# A nanobody against a DUF2789 domain-containing protein

The target is a DUF2789 domain-containing protein from Oceanospirillaceae, possibly a single domain of it. The binder is a 113-residue nanobody, numbered sequentially along its chain, as is the target.

Target sequence: MLYYDTEMQQLFKQLGLNDDPDSIDDFIEQNKIYTHELHIADAPCWSKSQSDFLRESIYYDSKWSDSIDELDIILRN

Starting binder: DVQLVESGGGLVQPGGSLRLSCAASESIFKSKAMAWYRQGPGEQRELVAVIASSGLTSYADSVKGRFTISRDNAKNMVYLLMSNLRPEDTAVYYCNRLYYPPWGQGTQVTVSS

Computed backbone of the complex, before any changes:
Amino acid sequence: MLYYDTEMQQLFKQLGLNDDPDSIDDFIEQNKIYTHELHIADAPCWSKSQSDFLRESIYYDSKWSDSIDELDIILRN
Amino acid sequence: DVQLVESGGGLVQPGGSLRLSCAASESIFKSKAMAWYRQGPGEQRELVAVIASSGLTSYADSVKGRFTISRDNAKNMVYLLMSNLRPEDTAVYYCNRLYYPPWGQGTQVTVSS
């Protein structure tokens, strides 16, 4: 039984998404990434502003990059 | 200056095993998700396996159950243990931080009888 840490919940809040564990579970289940080459920021679930945030956070190695890495892996499982 | 050094490739028979190693600079490795990619002849580079700093892993379907990614955070090392190798695993294997543009030289894995 898995739960999401504070940093993951803060990432969802930063993305403008519901950050309770059940909502995070639903988002992950609905938005799995099956394409090996797809950059997480290019997944179809994001708005342009969400995509730009993800891409810039990875590129500039922001405080969010570790949580984005975790989400990336979770979305591909 | 950023450095990635892949090693451990070679020629193996089908069903064989290899262990690839990746030494990364601290600036690349530093608490980031690390990945192995591969590129076969005339193919696009594909993501093979990913490991988060937490140890959480993900694998391409084609390698699940056969490959194991691991990391040693103290040594800034990433490994790929490849078992039950098949001819379609023939590729140059690259290690990198997930989505990081500069690539190393890679290490050649050739599976042929």

The starting design lies against a helical stretch of the target and its neighbouring loops. In CDR1, K32 forms salt bridges with target D61 and D66, and A33 rests against target D69. In CDR2, V50 and L56 cover target I73, while S54 hydrogen-bonds to target E70. CDR3 brings R97 to target D61 and sets Y99 among target H39, I58 and D72. Framework residues L47 and A60 meet target H36.

All structures here are computed, and every effect reflects a prediction model's interface score rather than a measurement. Each step makes one or two swaps in the binder and is compared with the parent, the best design so far.

## CDR1, CDR2 and the target's C-terminal stretch

Step 1 is A33Y+T57H. Both old residues make backbone hydrogen bonds, A33 to target D69, which it also lies against, and T57 to target N77. The variant is predicted to bind more weakly and is set aside. The model cannot place it reliably. Tyrosine may crowd the close approach to D69, but either swap could be responsible.

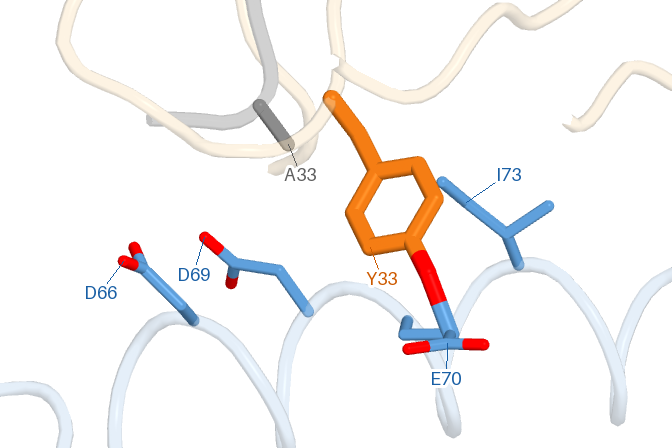
A33Y near target D66, D69, E70 and I73, with the old side chain gray, the new one orange and target residues blue. These views use one predicted model apiece and draw its polar contacts as dashes; the discussion ignores those that don't recur across predictions.

Step 2, S58A, changes a CDR2 serine that only grazes target I73, R76 and N77. Predicted binding is stronger, and this becomes the parent. Alanine makes the same faint contacts, so they do not explain the gain. Perhaps the hydroxyl was partly shielded from water without having a partner.

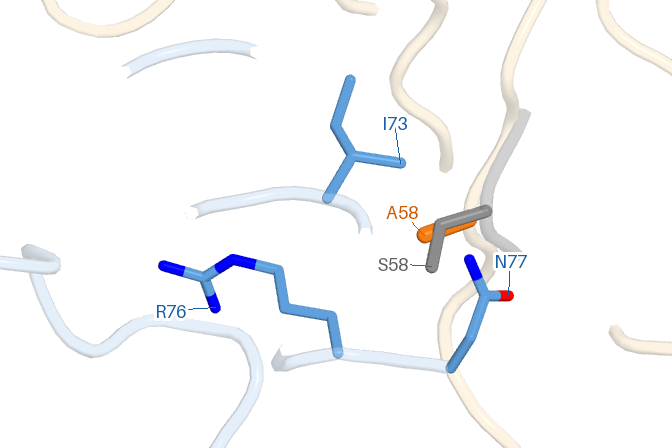
S58A beside target I73, R76 and N77.

In step 3, K32R replaces the lysine that pairs with target D61 and D66 and hydrogen-bonds to S65. The design is predicted to bind much more tightly, and R32 is carried forward. Arginine bridges target D61 and D69 and lies along S65. Binder S53 gains a hydrogen bond to target D66, and binder Y99 now touches target I40. The broad guanidinium group probably spans these carboxylates better than lysine's single amino group.

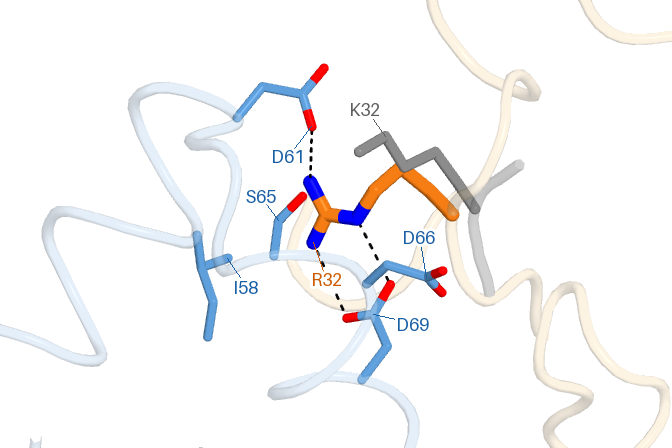
K32R among target I58, D61, S65, D66 and D69.

Step 4 combines S53A+A58Q in CDR2. S53 holds that bond to target D66, and A58 by now rests on target R76. The pair is far inferior by the score and is dropped. No dependable binding mode emerges. Alanine cannot make the serine's bond, and glutamine adds polar bulk, but their effects cannot be separated.

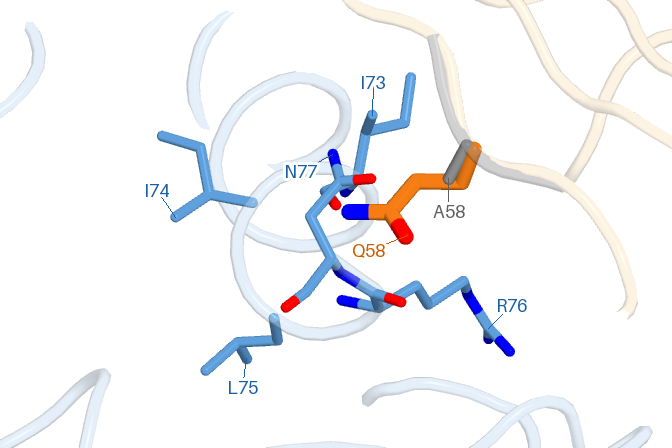
A58Q, laid onto the parent's pose, with target I73, I74, L75, R76 and N77.

Step 5 tries A58L, enlarging the alanine next to target R76. Predicted binding is much weaker, so alanine stays. Leucine reaches both R76 and N77, but binder T57 loses its backbone bond to N77. In this parent, the extra bulk seems to shift the neighbouring backbone away from its partner.

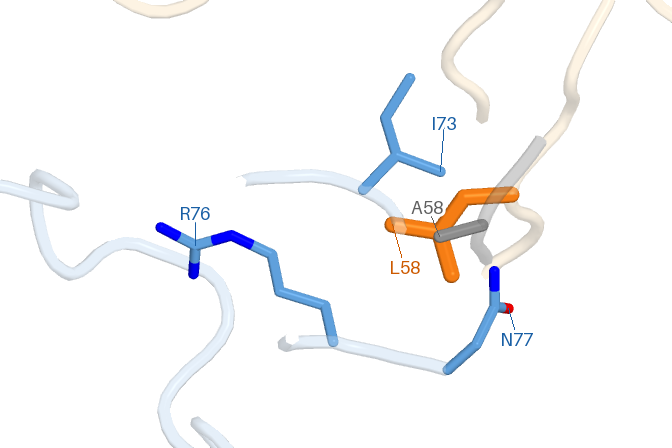
A58L beside target I73, R76 and N77.

## The CDR3 tyrosine

Step 6 is Y99I. The tyrosine nestles against target H39, I40, I58 and D72, and hydrogen-bonds to D72, R76 and the backbone of I40. This variant is predicted to bind far more weakly and is discarded. Its placement becomes uncertain. Isoleucine is hydrophobic but has neither the flat ring nor the hydroxyl, and this partly polar pocket likely uses both.

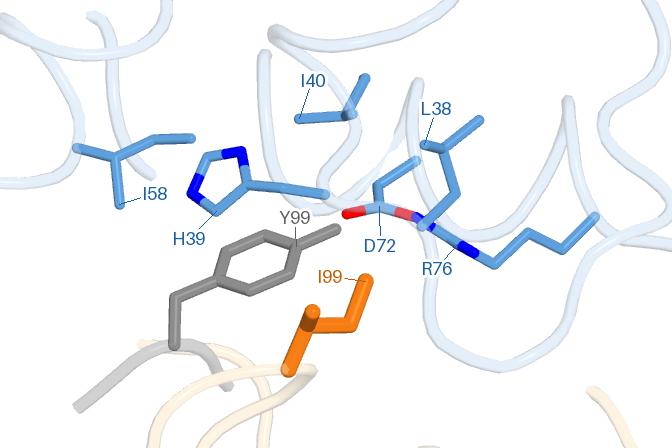
Y99I with target L38, H39, I40, I58, D72 and R76.

Step 7, S53L+Y99P, alters the same tyrosine along with the serine bonded to target D66. Predicted binding falls to a much weaker level, and the parent stands. The nanobody docks differently, with P99 against target R76 and N77 and L53 just brushing D66. Losing the tyrosine could be enough, given step 6, though the leucine may contribute.

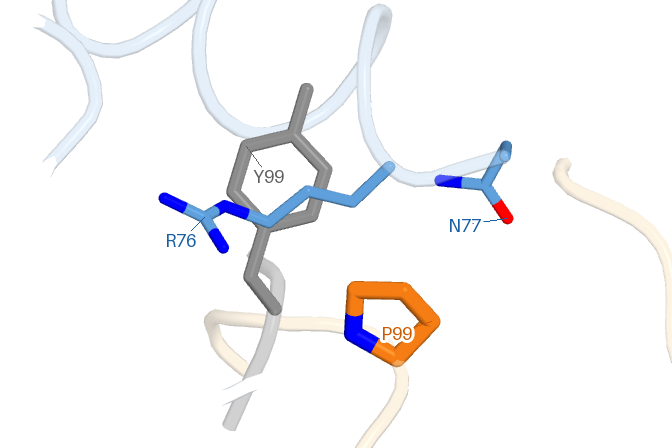
Y99P near target R76 and N77, with the parent laid onto the variant's pose.

## Along the edges of CDR1 and CDR2

Step 8, S31G, removes a CDR1 side chain that skims target D66 and D69. The result is about level by the score, and serine is retained. Glycine has the same marginal contacts, suggesting that the hydroxyl does little here.

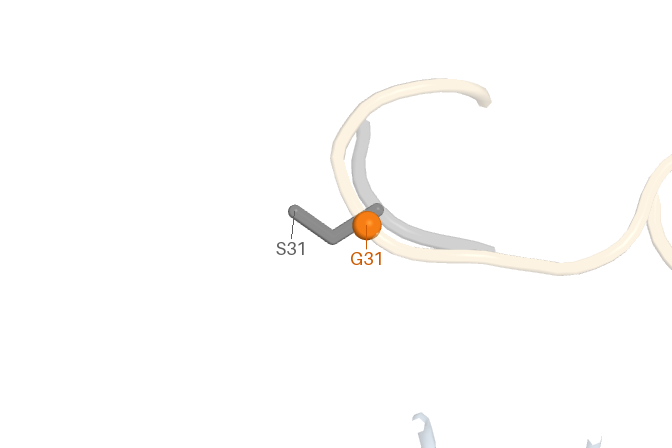
S31G, with no target residue close enough to be drawn.

Step 9 makes T57M at the residue whose backbone bonds to target N77. The variant is inferior by the score and is not kept. The bond survives, so the contacts offer no explanation. Threonine's branched side chain may help hold the local strand in shape.

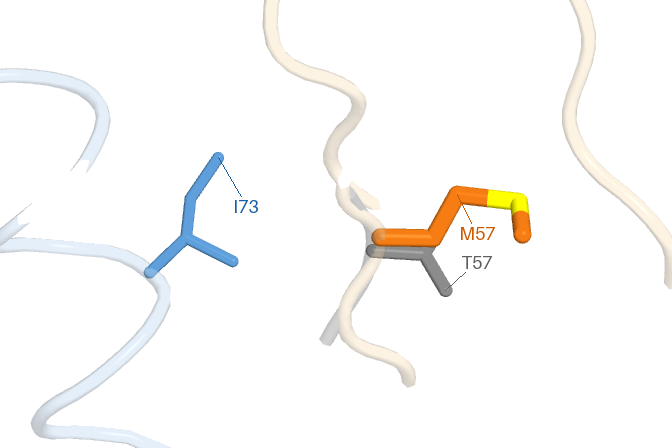
T57M near target I73.

Step 10 is A52S, at a CDR2 alanine lightly touching target E70 and I73. Predicted binding is essentially unchanged, so the parent remains. Serine adds a hydrogen bond to E70, but that may only repay the cost of taking both groups out of water.

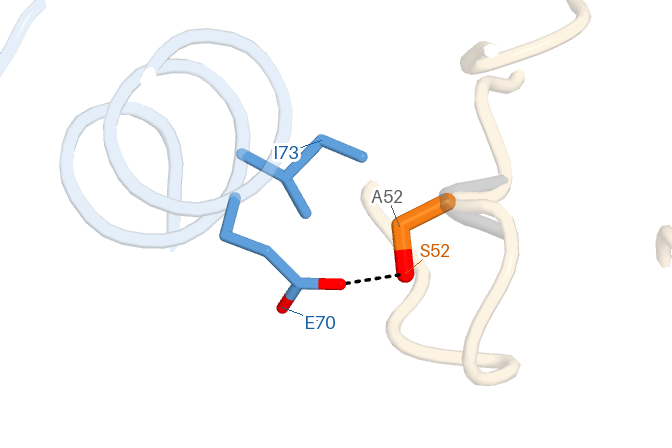
A52S beside target E70 and I73.

## Around target D61 and I73

Step 11 pairs R32K+L98A. R32 bridges target D61 and D69, while L98 in CDR3 makes slight contact with target D72. The design is predicted to bind much more weakly, and neither swap is kept. The model finds no convincing arrangement. Returning to lysine presumably undoes the gain of step 3, but earlier designs docked with K32, so L98A may add to the damage.

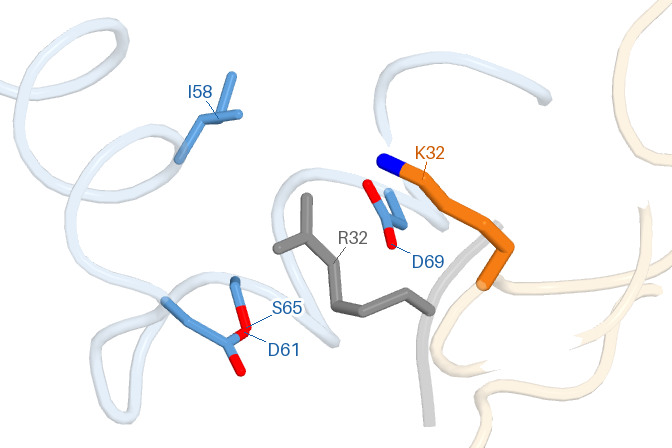
R32K with target I58, D61, S65 and D69.

Step 12, R97Y, exchanges the CDR3 arginine that forms a salt bridge with target D61. By the score it is far inferior, and arginine stays. The tyrosine finds no steady partner. Binder L98 settles against target D72, but binder Y99 loses touch with target I40. The charge pair probably helps seat CDR3 as well as attracting the target.

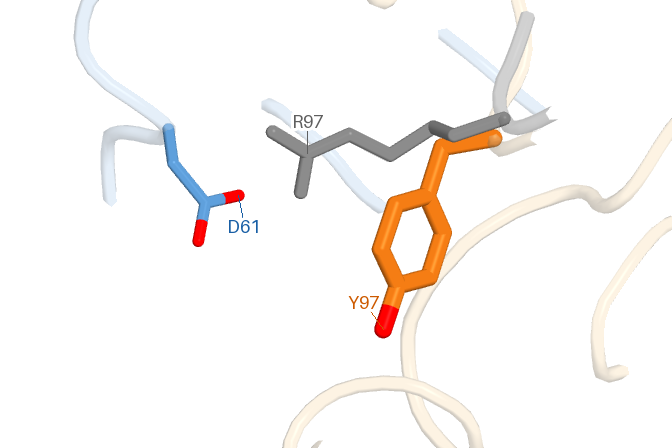
R97Y beside target D61.

Step 13 is R32H+I51K, changing the arginine between target D61 and D69 and a CDR2 isoleucine that scarcely reaches target I73. Predicted binding is far weaker, and the pair is rejected. The complex has no well-defined geometry. Histidine is shorter and mostly uncharged, so it is unlikely to replace both salt bridges, though I51K could also be at fault.

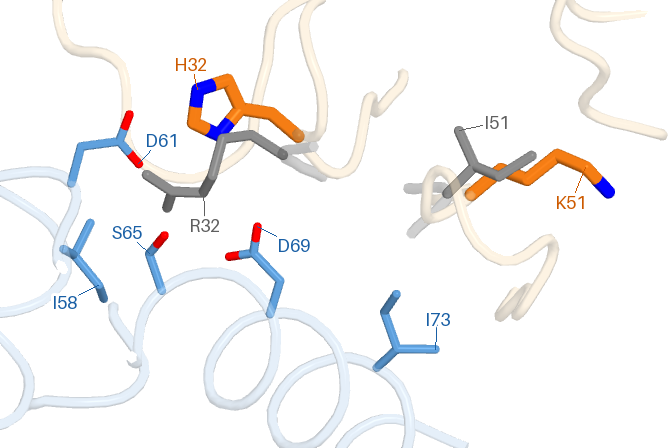
R32H+I51K with target I58, D61, S65, D69 and I73.

Step 14 takes I51K alone, again at the fringe of target I73. It is predicted to bind much more weakly, so isoleucine remains. The lysine makes no lasting target contact. Binder S53 and T57 lose their bonds to target D66 and N77. Binder Y99 trades its bond to the target backbone at I40 for one at H36, and binder L98 leans on target D72. Position 51 usually faces a nanobody's core, so a charge there may distort CDR2. This swap could account for step 13 by itself.

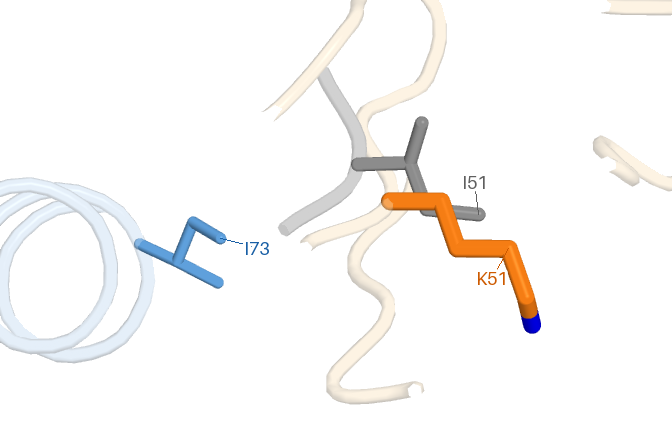
I51K near target I73.

## The surface around target R76

Step 15 combines A58L+L98R. A58 sits against target R76, and L98 only brushes target D72. The variant is predicted to bind more tightly and becomes the parent. R98 forms a salt bridge with D72, despite lying near the like charge of target R76. L58 now touches target H36, I73, R76 and N77, and binder T57 keeps its backbone bond.

Since A58L alone was strongly unfavorable in step 5, adding R98 is what turns the result. Its salt bridge may seat the binder so that leucine fits. L98R is not tested alone, so leucine's own contribution is unknown.

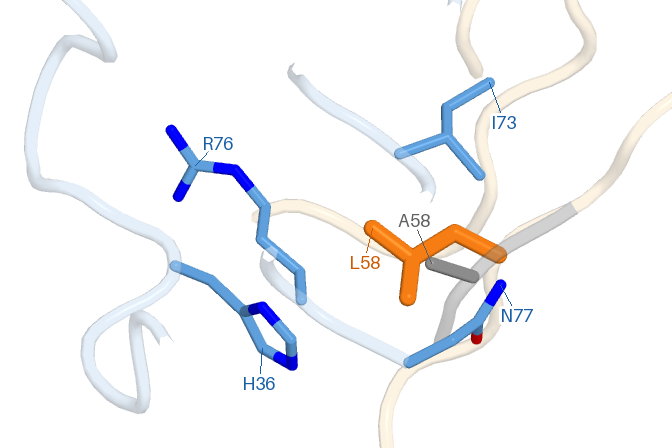
A58L with target H36, I73, R76 and N77.

Step 16 is A52I+L58K. A52 lies at the margin of target E70 and I73, and L58 spans target H36, I73, R76 and N77. Predicted binding is much weaker, and both swaps are dropped. The docking is unreliable. Lysine could be repelled by R76, or isoleucine could be too large for position 52.

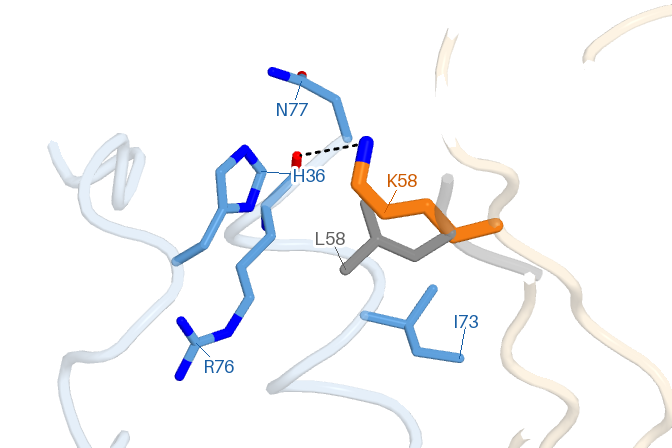
L58K with target H36, I73, R76 and N77.

## The outer part of CDR1

Step 17 makes K30R+S31G. In this parent K30 has a salt bridge with target D61, and S31 still grazes target D66 and D69. Predicted binding is about the same, so the parent is kept. R30 has no consistent partner, and G31 retains the faint contacts. The lost bridge may matter little because binder R32 and R97 already engage D61.

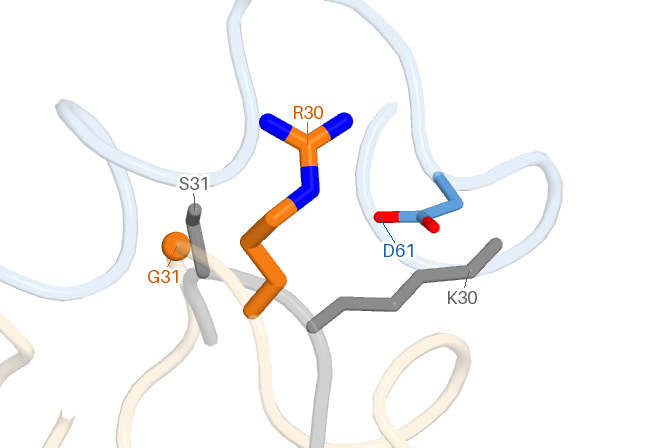
K30R+S31G near target D61.

Step 18, S31Y, puts a large ring in place of the serine bordering target D66 and D69. The design is inferior by the score, and serine stays. Y31 only skims target S65, D66 and D69. Binder Y100 gains contact with target I58 and Y59, but binder R32 leaves target S65 and binder Y99 leaves target I40. The ring seems to nudge the main contacts out of place.

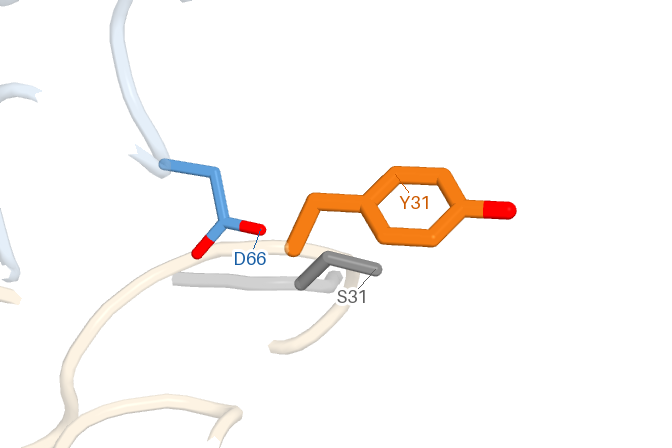
S31Y near target D66.

## The interface as a whole

The best design comes from step 15 and differs from the start by K32R+S58L+L98R. It is predicted to bind far more tightly than the starting nanobody, with a confidently modelled interface.

Final binder: DVQLVESGGGLVQPGGSLRLSCAASESIFKSRAMAWYRQGPGEQRELVAVIASSGLTLYADSVKGRFTISRDNAKNMVYLLMSNLRPEDTAVYYCNRRYYPPWGQGTQVTVSS

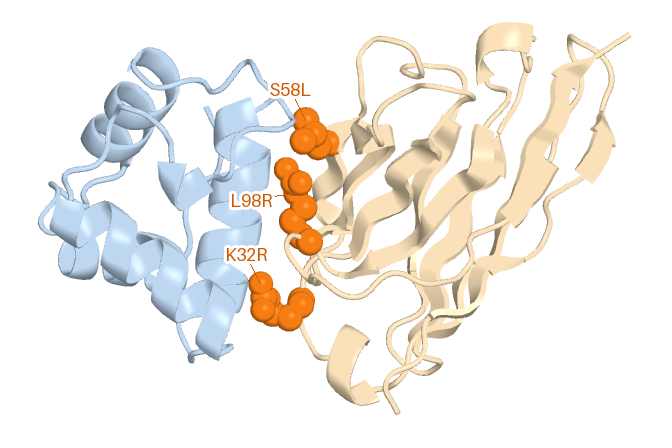
The whole final complex, with the target pale blue, the binder pale orange and side chains that differ from the start as orange spheres.

The predictions favor positive side chains matched to the target's aspartates: arginine at binder 32 for D61 and D69, at 97 for D61, and at 98 for D72. They also favor tyrosine at binder 99, combining ring contacts with hydrogen bonds near target I40, D72 and R76.

In the binder's CDR2, V50 and L56 give nonpolar cover to target I73, while S53 and S54 bond to target D66 and E70. These are features of the model whose individual value is untested. Position 58 takes alanine or leucine, with leucine favored only in the company of R98.

The predictions argue against lysine at binder 51, replacing R97 or Y99, a bulky ring at 31, and methionine at 57. Small changes at 31 and 52, or arginine at 30, bring no predicted gain. An added contact is worth having only if the central charge pairs and the tyrosine stay seated.